# Designing a nanobody against a bacterial DUF4160 domain-containing protein

Target sequence: MPTVMRIHGYRFFFYSNEGSEPPHVHVEHAGMIAKFWLAPVESAGRSAFDARRIRLLETIVARHEFLILEAWHEHSDR

Starting nanobody, numbered sequentially rather than by an antibody scheme: QVQLVESGGRLVQTGGSLRLSCAASGDISGLYMVGWFRQAPGKEREFVAAIKWSTGITYYADSVAGRFTISRDNAKNTVALQMNSLKPEDTAIYYCAAVSLTPRGGVYFYWGQGTQVTVSS

Predicted starting complex, target first:
């Protein structure tokens, strides 16, 4: 599960075998995980994080989208 | 395929300003984001700034926020990075980069050759 970055205790990562899915990133904190689609950034369904936290995380993902997409590209080329 | 050509890197004094340009050509119909990364000697490449191609929304690394401005020239398929209040730690090779999307959701990433920026004390 390669880690892309860590910000304020949140881990942004990819699962190792995500095959043909569209670009996305997972965010983990305190045992809770959320998924965000990329290009464009949007939350992918429900998570244990509340709605306020999901909006904050969405903003952070969007702010770092260029970096995350670069990492996704390198990860997917494997 | 997208080709990116940077220009404008040179030597400037601390506190000075510099404008970098990135010209995009080729199959630019799928461009999603264009931006800048930089790499200083002995350091990992780091994100600097990006602009969403269609909307013009901009994003900046904390280290450059308030000092650098990224912009797009709608008529010329170019992206500029205006760098003000330059510091020695801004010394790096600056790379233009672009993300392109295909209709089927493929993601392609393109890099320019880089342009050297040196900020002297």

All structures and changes in binding here are predictions, not measurements.

## CDR1 and CDR3 at the target's helix and loops

The binder's Tyr32 touches target Ala39, Glu65 and Leu69, Met33 touches Glu65 and Phe66, and Phe109 lies against Phe66, Leu69, Glu70 and His73. Compared with the starting design, do Tyr32→Lys, Met33→Ser and Phe109→Asn improve binding?

No, predicted binding declines sharply. The candidate cannot be placed reliably on the target. Making all these side chains polar probably strips the cover from target Phe66 and Leu69.

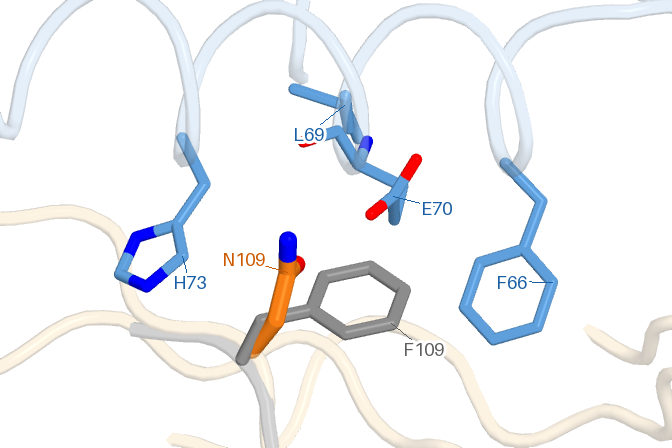
Phe109→Asn, overlaid on the earlier pose near target Phe66, Leu69, Glu70 and His73, with the old side chain gray, the new one orange and target residues blue. In every panel, a dashed line is a polar contact in that particular model; the text follows the consensus of the predictions, so the two can differ.

True or false: Met33→Arg with Phe109→Arg, replacing residues that both touch target Phe66, strengthens binding.

False; modelled binding gets much weaker, with no dependable pose. Acidic target residues lie nearby, but charge may be a poor cover for the Phe66 ring. Either substitution could be responsible.

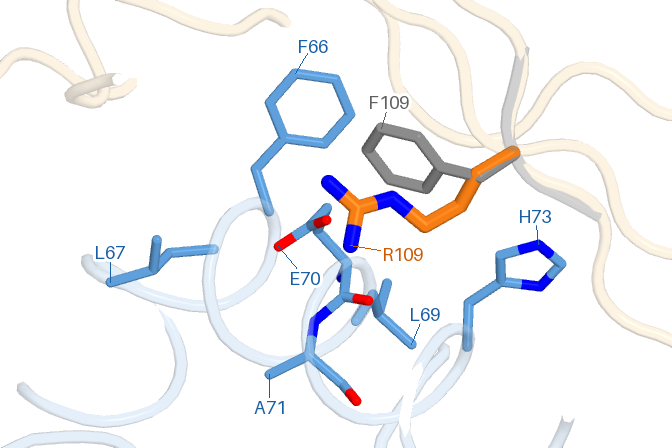
Phe109→Arg, overlaid on the earlier pose near target Phe66, Leu69, Glu70 and His73.

In CDR1, Met33 meets target Glu65 and Phe66, while Gly35 only grazes Phe66. Is Met33→Phe with Gly35→Trp a good idea or a bad one?

A bad one; predicted binding drops steeply, and no convincing complex forms. Aromatic rings can suit a phenylalanine partner, but there may be too little room for these.

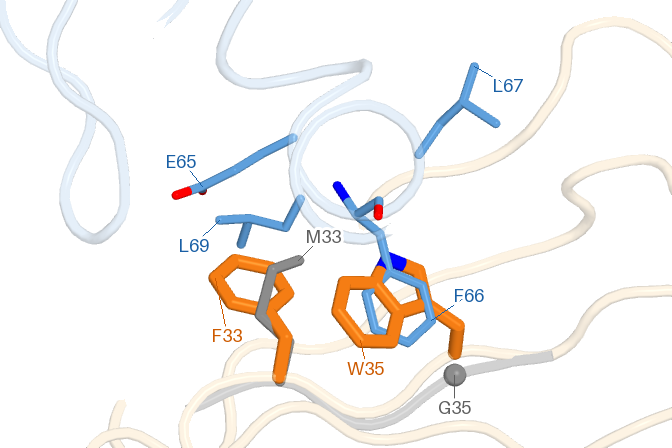
Met33→Phe and Gly35→Trp, overlaid on the earlier pose near target Glu65, Phe66, Leu67 and Leu69.

In CDR3, Gly105 brushes target Pro23, Tyr108 brushes His73, and Phe109 rests on the helix from Phe66 to His73. Is the candidate with Gly105→Arg, Tyr108→Lys and Phe109→Arg a stronger binder than the running best?

Yes, it is predicted to be stronger, and all three substitutions carry forward. Arg105 lies against target Pro22 and Trp37, hydrogen-bonds to the backbone of Leu38 and Pro40, and forms a salt bridge with Glu42. Arg109 gives up Phe66 and Leu69 but pairs with Glu70 and Asp77, while Lys108 still hardly touches His73. Matching the target's negative charges probably helps, though the credit cannot be divided. Arg109 is evidently tolerated, which points to Met33→Arg as the earlier problem.

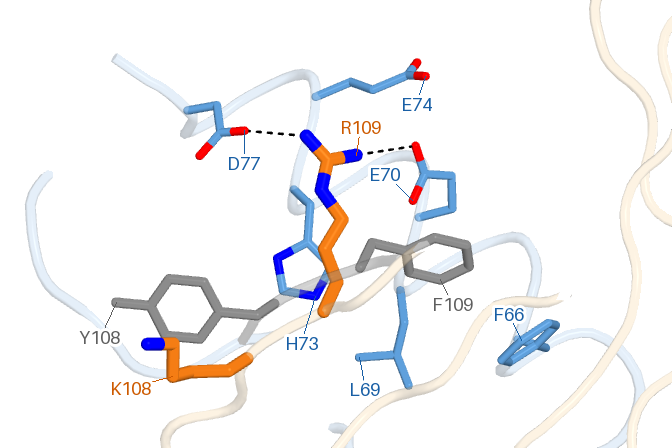
Phe109→Arg and Tyr108→Lys near target Phe66, Glu70, His73, Glu74 and Asp77.

Met33 and CDR2's Ala50 both contact target Phe66. Up, down or flat: where do Met33→Trp and Ala50→Ile take binding?

Down, and far down in the prediction. The binder has no well-defined position. Both side chains grow, which suggests crowding around Phe66.

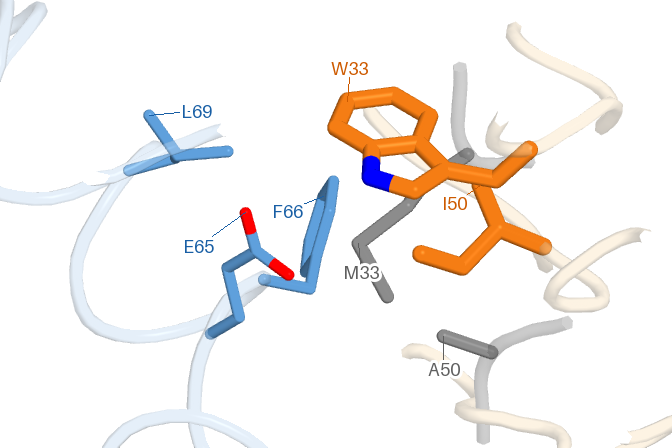
Met33→Trp and Ala50→Ile near target Glu65, Phe66 and Leu69.

Thr55 in CDR2 makes no lasting target contact, and Leu101 in CDR3 touches target Ala39. Do Thr55→Asp and Leu101→Arg improve on the running best?

Yes, computed binding improves, and both are kept. Arg101 still touches Ala39 and adds a hydrogen bond to its backbone, which leucine's side chain cannot make. Asp55 stays clear of the target, so Arg101 is the likelier contributor, although neither is tested alone.

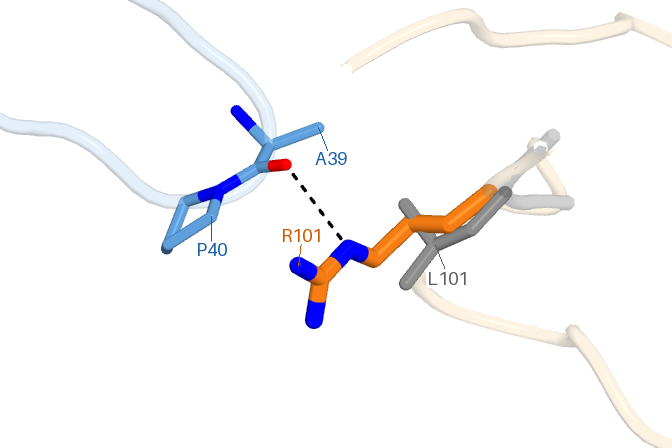
Leu101→Arg beside target Ala39 and Pro40.

## Around target Phe66 and the neighbouring loops

Gly35 skims target Phe66, and Ala50 sits against it. True or false: Gly35→Asp with Ala50→Phe strengthens binding.

False; the prediction is much weaker. Phe50 touches Phe66 and Asp35 hardly does, but the binder's Tyr32 loses target Leu69, Met33 loses Glu65, and Phe47 loses Leu67. Added bulk may push the surfaces apart, and a carboxylate beside a hydrophobic ring is probably costly.

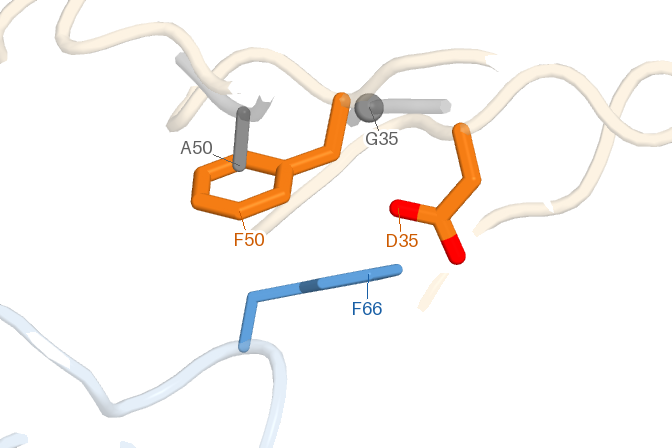
Ala50→Phe and Gly35→Asp beside target Phe66.

Val99 contacts target Phe66 and Leu69, Arg105 spans Pro22 and the stretch from Trp37 to Glu42, and Lys108 grazes His73. Are Val99→Ile, Arg105→Gly and Lys108→Tyr together a good idea or a bad one?

A bad one; expected binding drops. Ile99 keeps valine's partners and Tyr108 remains peripheral, but Gly105 holds no steady contact. The binder's Arg109 also loses its salt bridge to target Asp77. Removing Arg105's network is the most plausible cause.

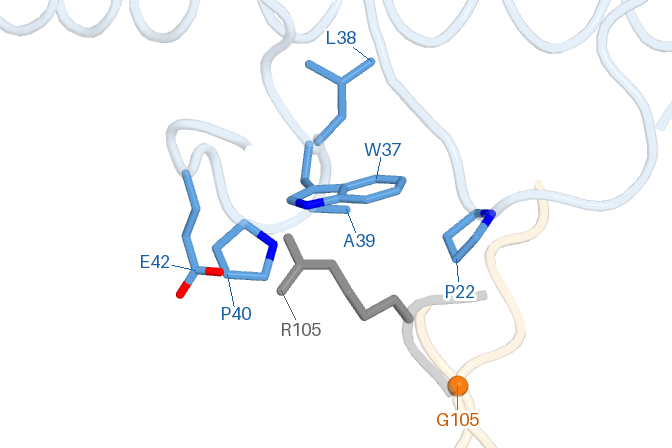
Arg105→Gly near target Pro22, Trp37, Leu38, Pro40 and Glu42.

Val34 scarcely reaches target Phe66, while Val107 now nestles against Pro23, Trp72 and His73. Is the candidate with Val34→Ile and Val107→Leu stronger than the running best?

No, it is modelled as far weaker. Ile34 remains marginal, Leu107 keeps Pro23 and His73 but loses Trp72, and the binder's Phe47 leaves target Leu67. These modest changes do not fully explain the fall, though leucine may be too long for its site.

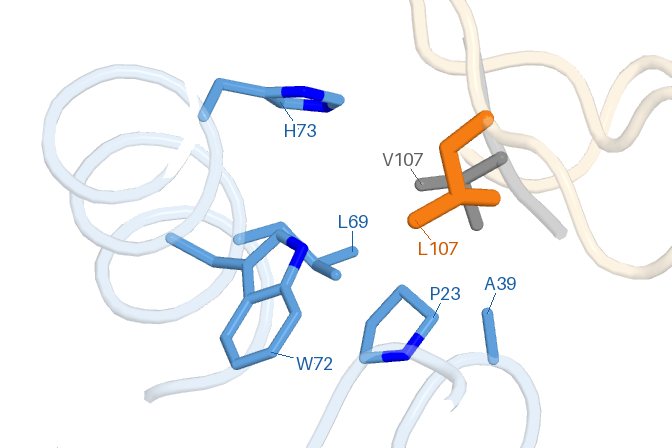
Val107→Leu among target Pro23, Trp72 and His73.

Gly30 has no stable target contact, Val99 touches target Phe66 and Leu69, and Arg101 bonds to the Ala39 backbone. Do Gly30→Ser, Val99→Ala and Arg101→Pro move binding up, down or not at all?

Down, by a wide predicted margin, and the pose becomes uncertain. Alanine offers less hydrophobic surface, while proline cannot donate arginine's hydrogen bond and may distort CDR3.

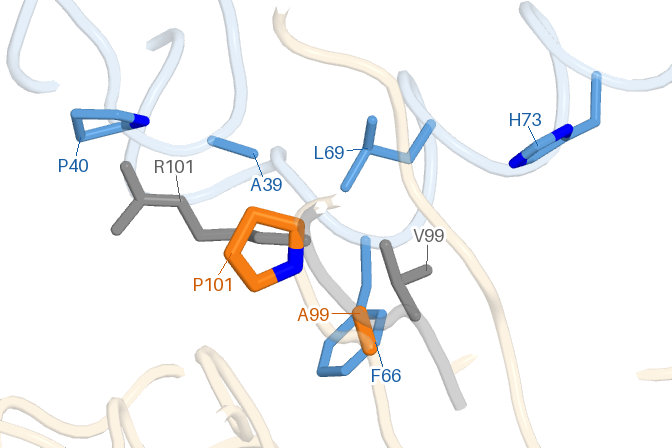
Val99→Ala and Arg101→Pro near target Ala39, Pro40, Phe66 and Leu69.

Tyr32 contacts target Ala39, Pro40 and Leu69 and hydrogen-bonds to Glu65, while Gly35 lies at the edge of Phe66. Does Tyr32→His with Gly35→Asn bind better than the running best?

No, computed binding declines greatly. His32 keeps Ala39 and the Glu65 bond but loses Pro40 and Leu69. Asn35 now presses against Phe66, and contacts rearrange, with the binder's Phe37 losing Phe66 and Phe47 losing Leu67. The smaller ring may cover too little, and asparagine may intrude on the framework's contacts.

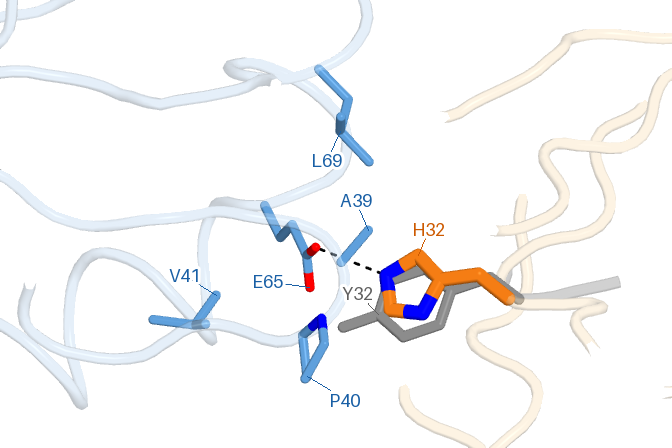
Tyr32→His near target Ala39, Pro40, Glu65 and Leu69.

Ala97, at the base of CDR3, touches target Phe66. True or false: Ala97→Phe strengthens binding.

False; predicted binding gets far weaker. Phe97 still meets Phe66, but the pose shifts, pulling the binder's Phe47 off target Leu67 and Tyr59 off Ala62 and Arg63. This lone substitution is the clearest sign that space around Phe66 is tight.

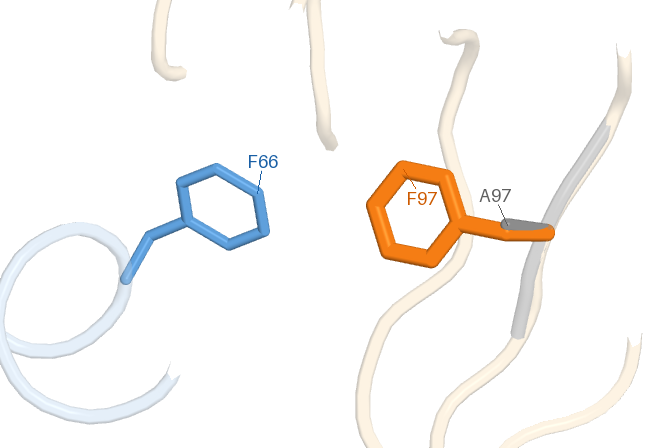
Ala97→Phe beside target Phe66, with the old binder laid onto the new pose.

Gly35 has only slight contact with target Phe66, whereas Val99 rests against both Phe66 and Leu69. Is Gly35→Phe with Val99→Asn a good idea or a bad one?

A bad one; modelled binding falls heavily, leaving no trustworthy pose. The pair probably adds bulk where space is scarce and puts a polar amide against a hydrophobic patch.

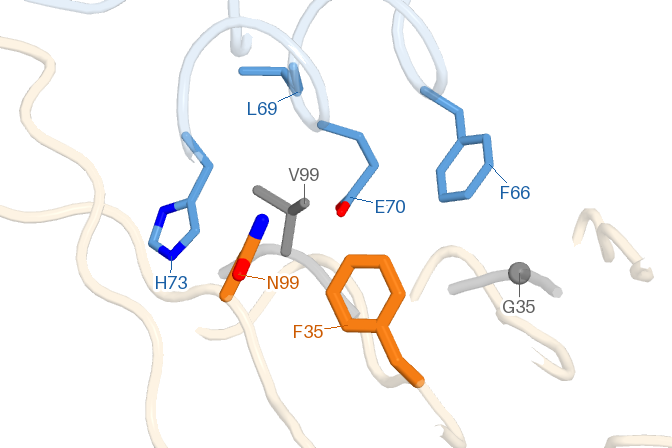
Val99→Asn and Gly35→Phe near target Phe66, Leu69, Glu70 and His73.

Tyr32 bridges the target's Ala39–Pro40 loop and its helix at Glu65 and Leu69, while Gly35 and Ala98 just brush Phe66. Is the candidate with Tyr32→Asp, Gly35→Leu and Ala98→Leu stronger than the running best?

No, it is predicted to be much weaker, and its placement is unresolved. Aspartate removes the ring and may repel target Glu65, while the leucines could overcrowd the binder around Phe66.

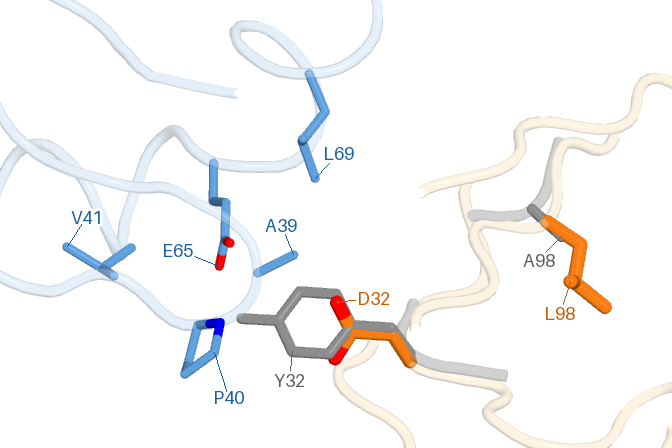
Tyr32→Asp and Ala98→Leu, overlaid on the earlier pose near target Ala39, Pro40, Glu65 and Leu69.

## CDR3 near target His73, and the flanks of the site

Val107 sits against target Pro23, Trp72 and His73. Up, down or flat: how does Val107→Gln affect binding?

Down, steeply so in the computed result. Gln107 retains only Pro23, and a regained contact between the binder's Arg109 and target Glu70 does not compensate. Like leucine, glutamine is longer than valine, so this site may need a compact side chain.

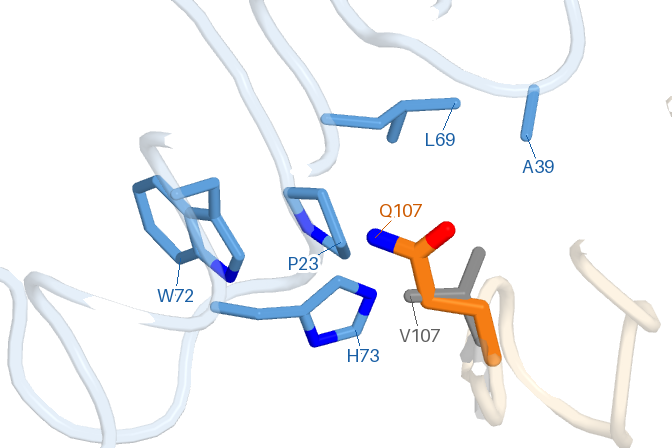
Val107→Gln among target Pro23, Trp72 and His73.

Tyr59 in CDR2 touches target Ala62 and Arg63, while Arg109 forms salt bridges with Glu70 and Asp77 and leans on His73. Do Tyr59→Val and Arg109→Leu improve on the running best?

No, expected binding declines. Val59 keeps only Arg63, and Leu109 touches Glu70 and His73 but cannot form salt bridges. The binder's Val107 also loses His73. Lost charge pairing and lost aromatic surface may both contribute.

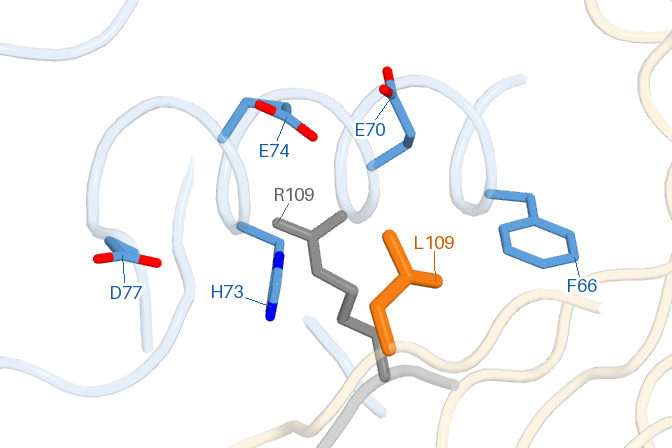
Arg109→Leu near target Glu70, His73, Glu74 and Asp77.

True or false: Arg109→Lys, changing only the residue that pairs with target Glu70 and Asp77, strengthens binding.

False; modelled binding gets weaker. Lys109 keeps the Glu70 salt bridge and the His73 contact but misses Asp77. Positive charge alone seems insufficient, since arginine's longer, broader tip can span both acids.

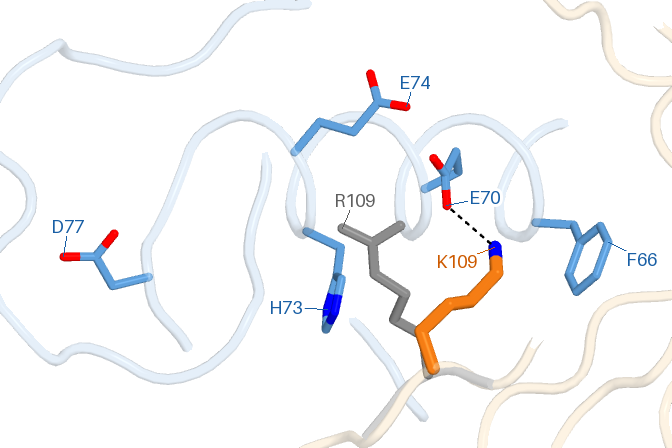
Arg109→Lys near target Glu70, His73, Glu74 and Asp77.

Tyr32 hydrogen-bonds to target Glu65 and covers Ala39, Pro40 and Leu69, while Val34 hardly meets Phe66. Is Tyr32→Met with Val34→Lys a good idea or a bad one?

A bad one; predicted binding drops a long way, and no credible pose emerges. Methionine lacks tyrosine's ring and hydroxyl. Position 34 usually points into a nanobody's core, so lysine could also disturb the fold.

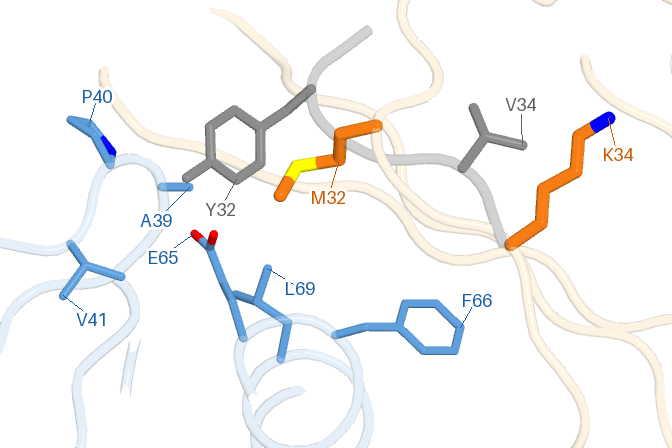
Tyr32→Met and Val34→Lys, overlaid on the earlier pose near target Ala39, Glu65, Phe66 and Leu69.

Val107 makes side-chain contact with target Pro23, Trp72 and His73. Is the Val107→Thr candidate a stronger binder than the running best?

Yes, it is computed to be stronger, and the substitution is kept. Thr107 stays against Pro23 and hydrogen-bonds to His73, although the Trp72 contact goes. Threonine has valine's compact, branched shape, so it probably supplies a polar group without the extra length of glutamine or leucine.

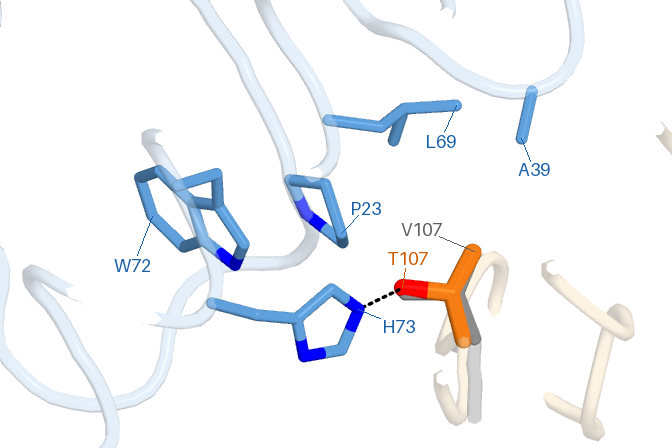
Val107→Thr among target Pro23, Trp72 and His73.

## What this target wants from a binder

The best design overall carries Thr55→Asp, Leu101→Arg, Gly105→Arg, Val107→Thr, Tyr108→Lys and Phe109→Arg. It is predicted to bind far better than the starting design, with a confidently modelled interface.

Final sequence: QVQLVESGGRLVQTGGSLRLSCAASGDISGLYMVGWFRQAPGKEREFVAAIKWSDGITYYADSVAGRFTISRDNAKNTVALQMNSLKPEDTAIYYCAAVSRTPRRGTKRYWGQGTQVTVSS

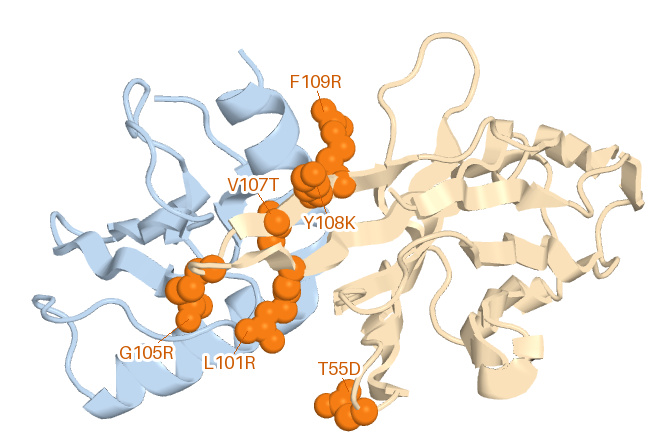
The final complex, with the target pale blue, the binder pale orange and side chains that differ from the start as orange spheres.

The predictions favor a snug hydrophobic cradle for target Phe66, built from the binder's Met33, Phe37, Phe47, Ala50, Ala97 and Val99. They favor keeping Tyr32, whose ring and hydroxyl link the target's loop and helix, and Tyr59 against target Ala62 and Arg63.

Around that core, they favor positive charges and hydrogen bonds. The binder's Arg105 reaches target Glu42 and the nearby backbone, Arg101 bonds to the Ala39 backbone, and Arg109 spans Glu70 and Asp77 better than lysine does. The binder's Arg45 and Lys52 pair with target Glu74 and Glu65 respectively. Position 107 does best with a short, branched side chain able to hydrogen-bond to target His73. Asp55 and Lys108 have no demonstrated role of their own.

The predictions disfavor bulk at binder position 97 and longer side chains at 107. They also disfavor every candidate that enlarges Gly35 or Ala50, replaces Tyr32 or Met33, or makes Val99 smaller or polar, although those substitutions always come in combinations, leaving their individual costs uncertain.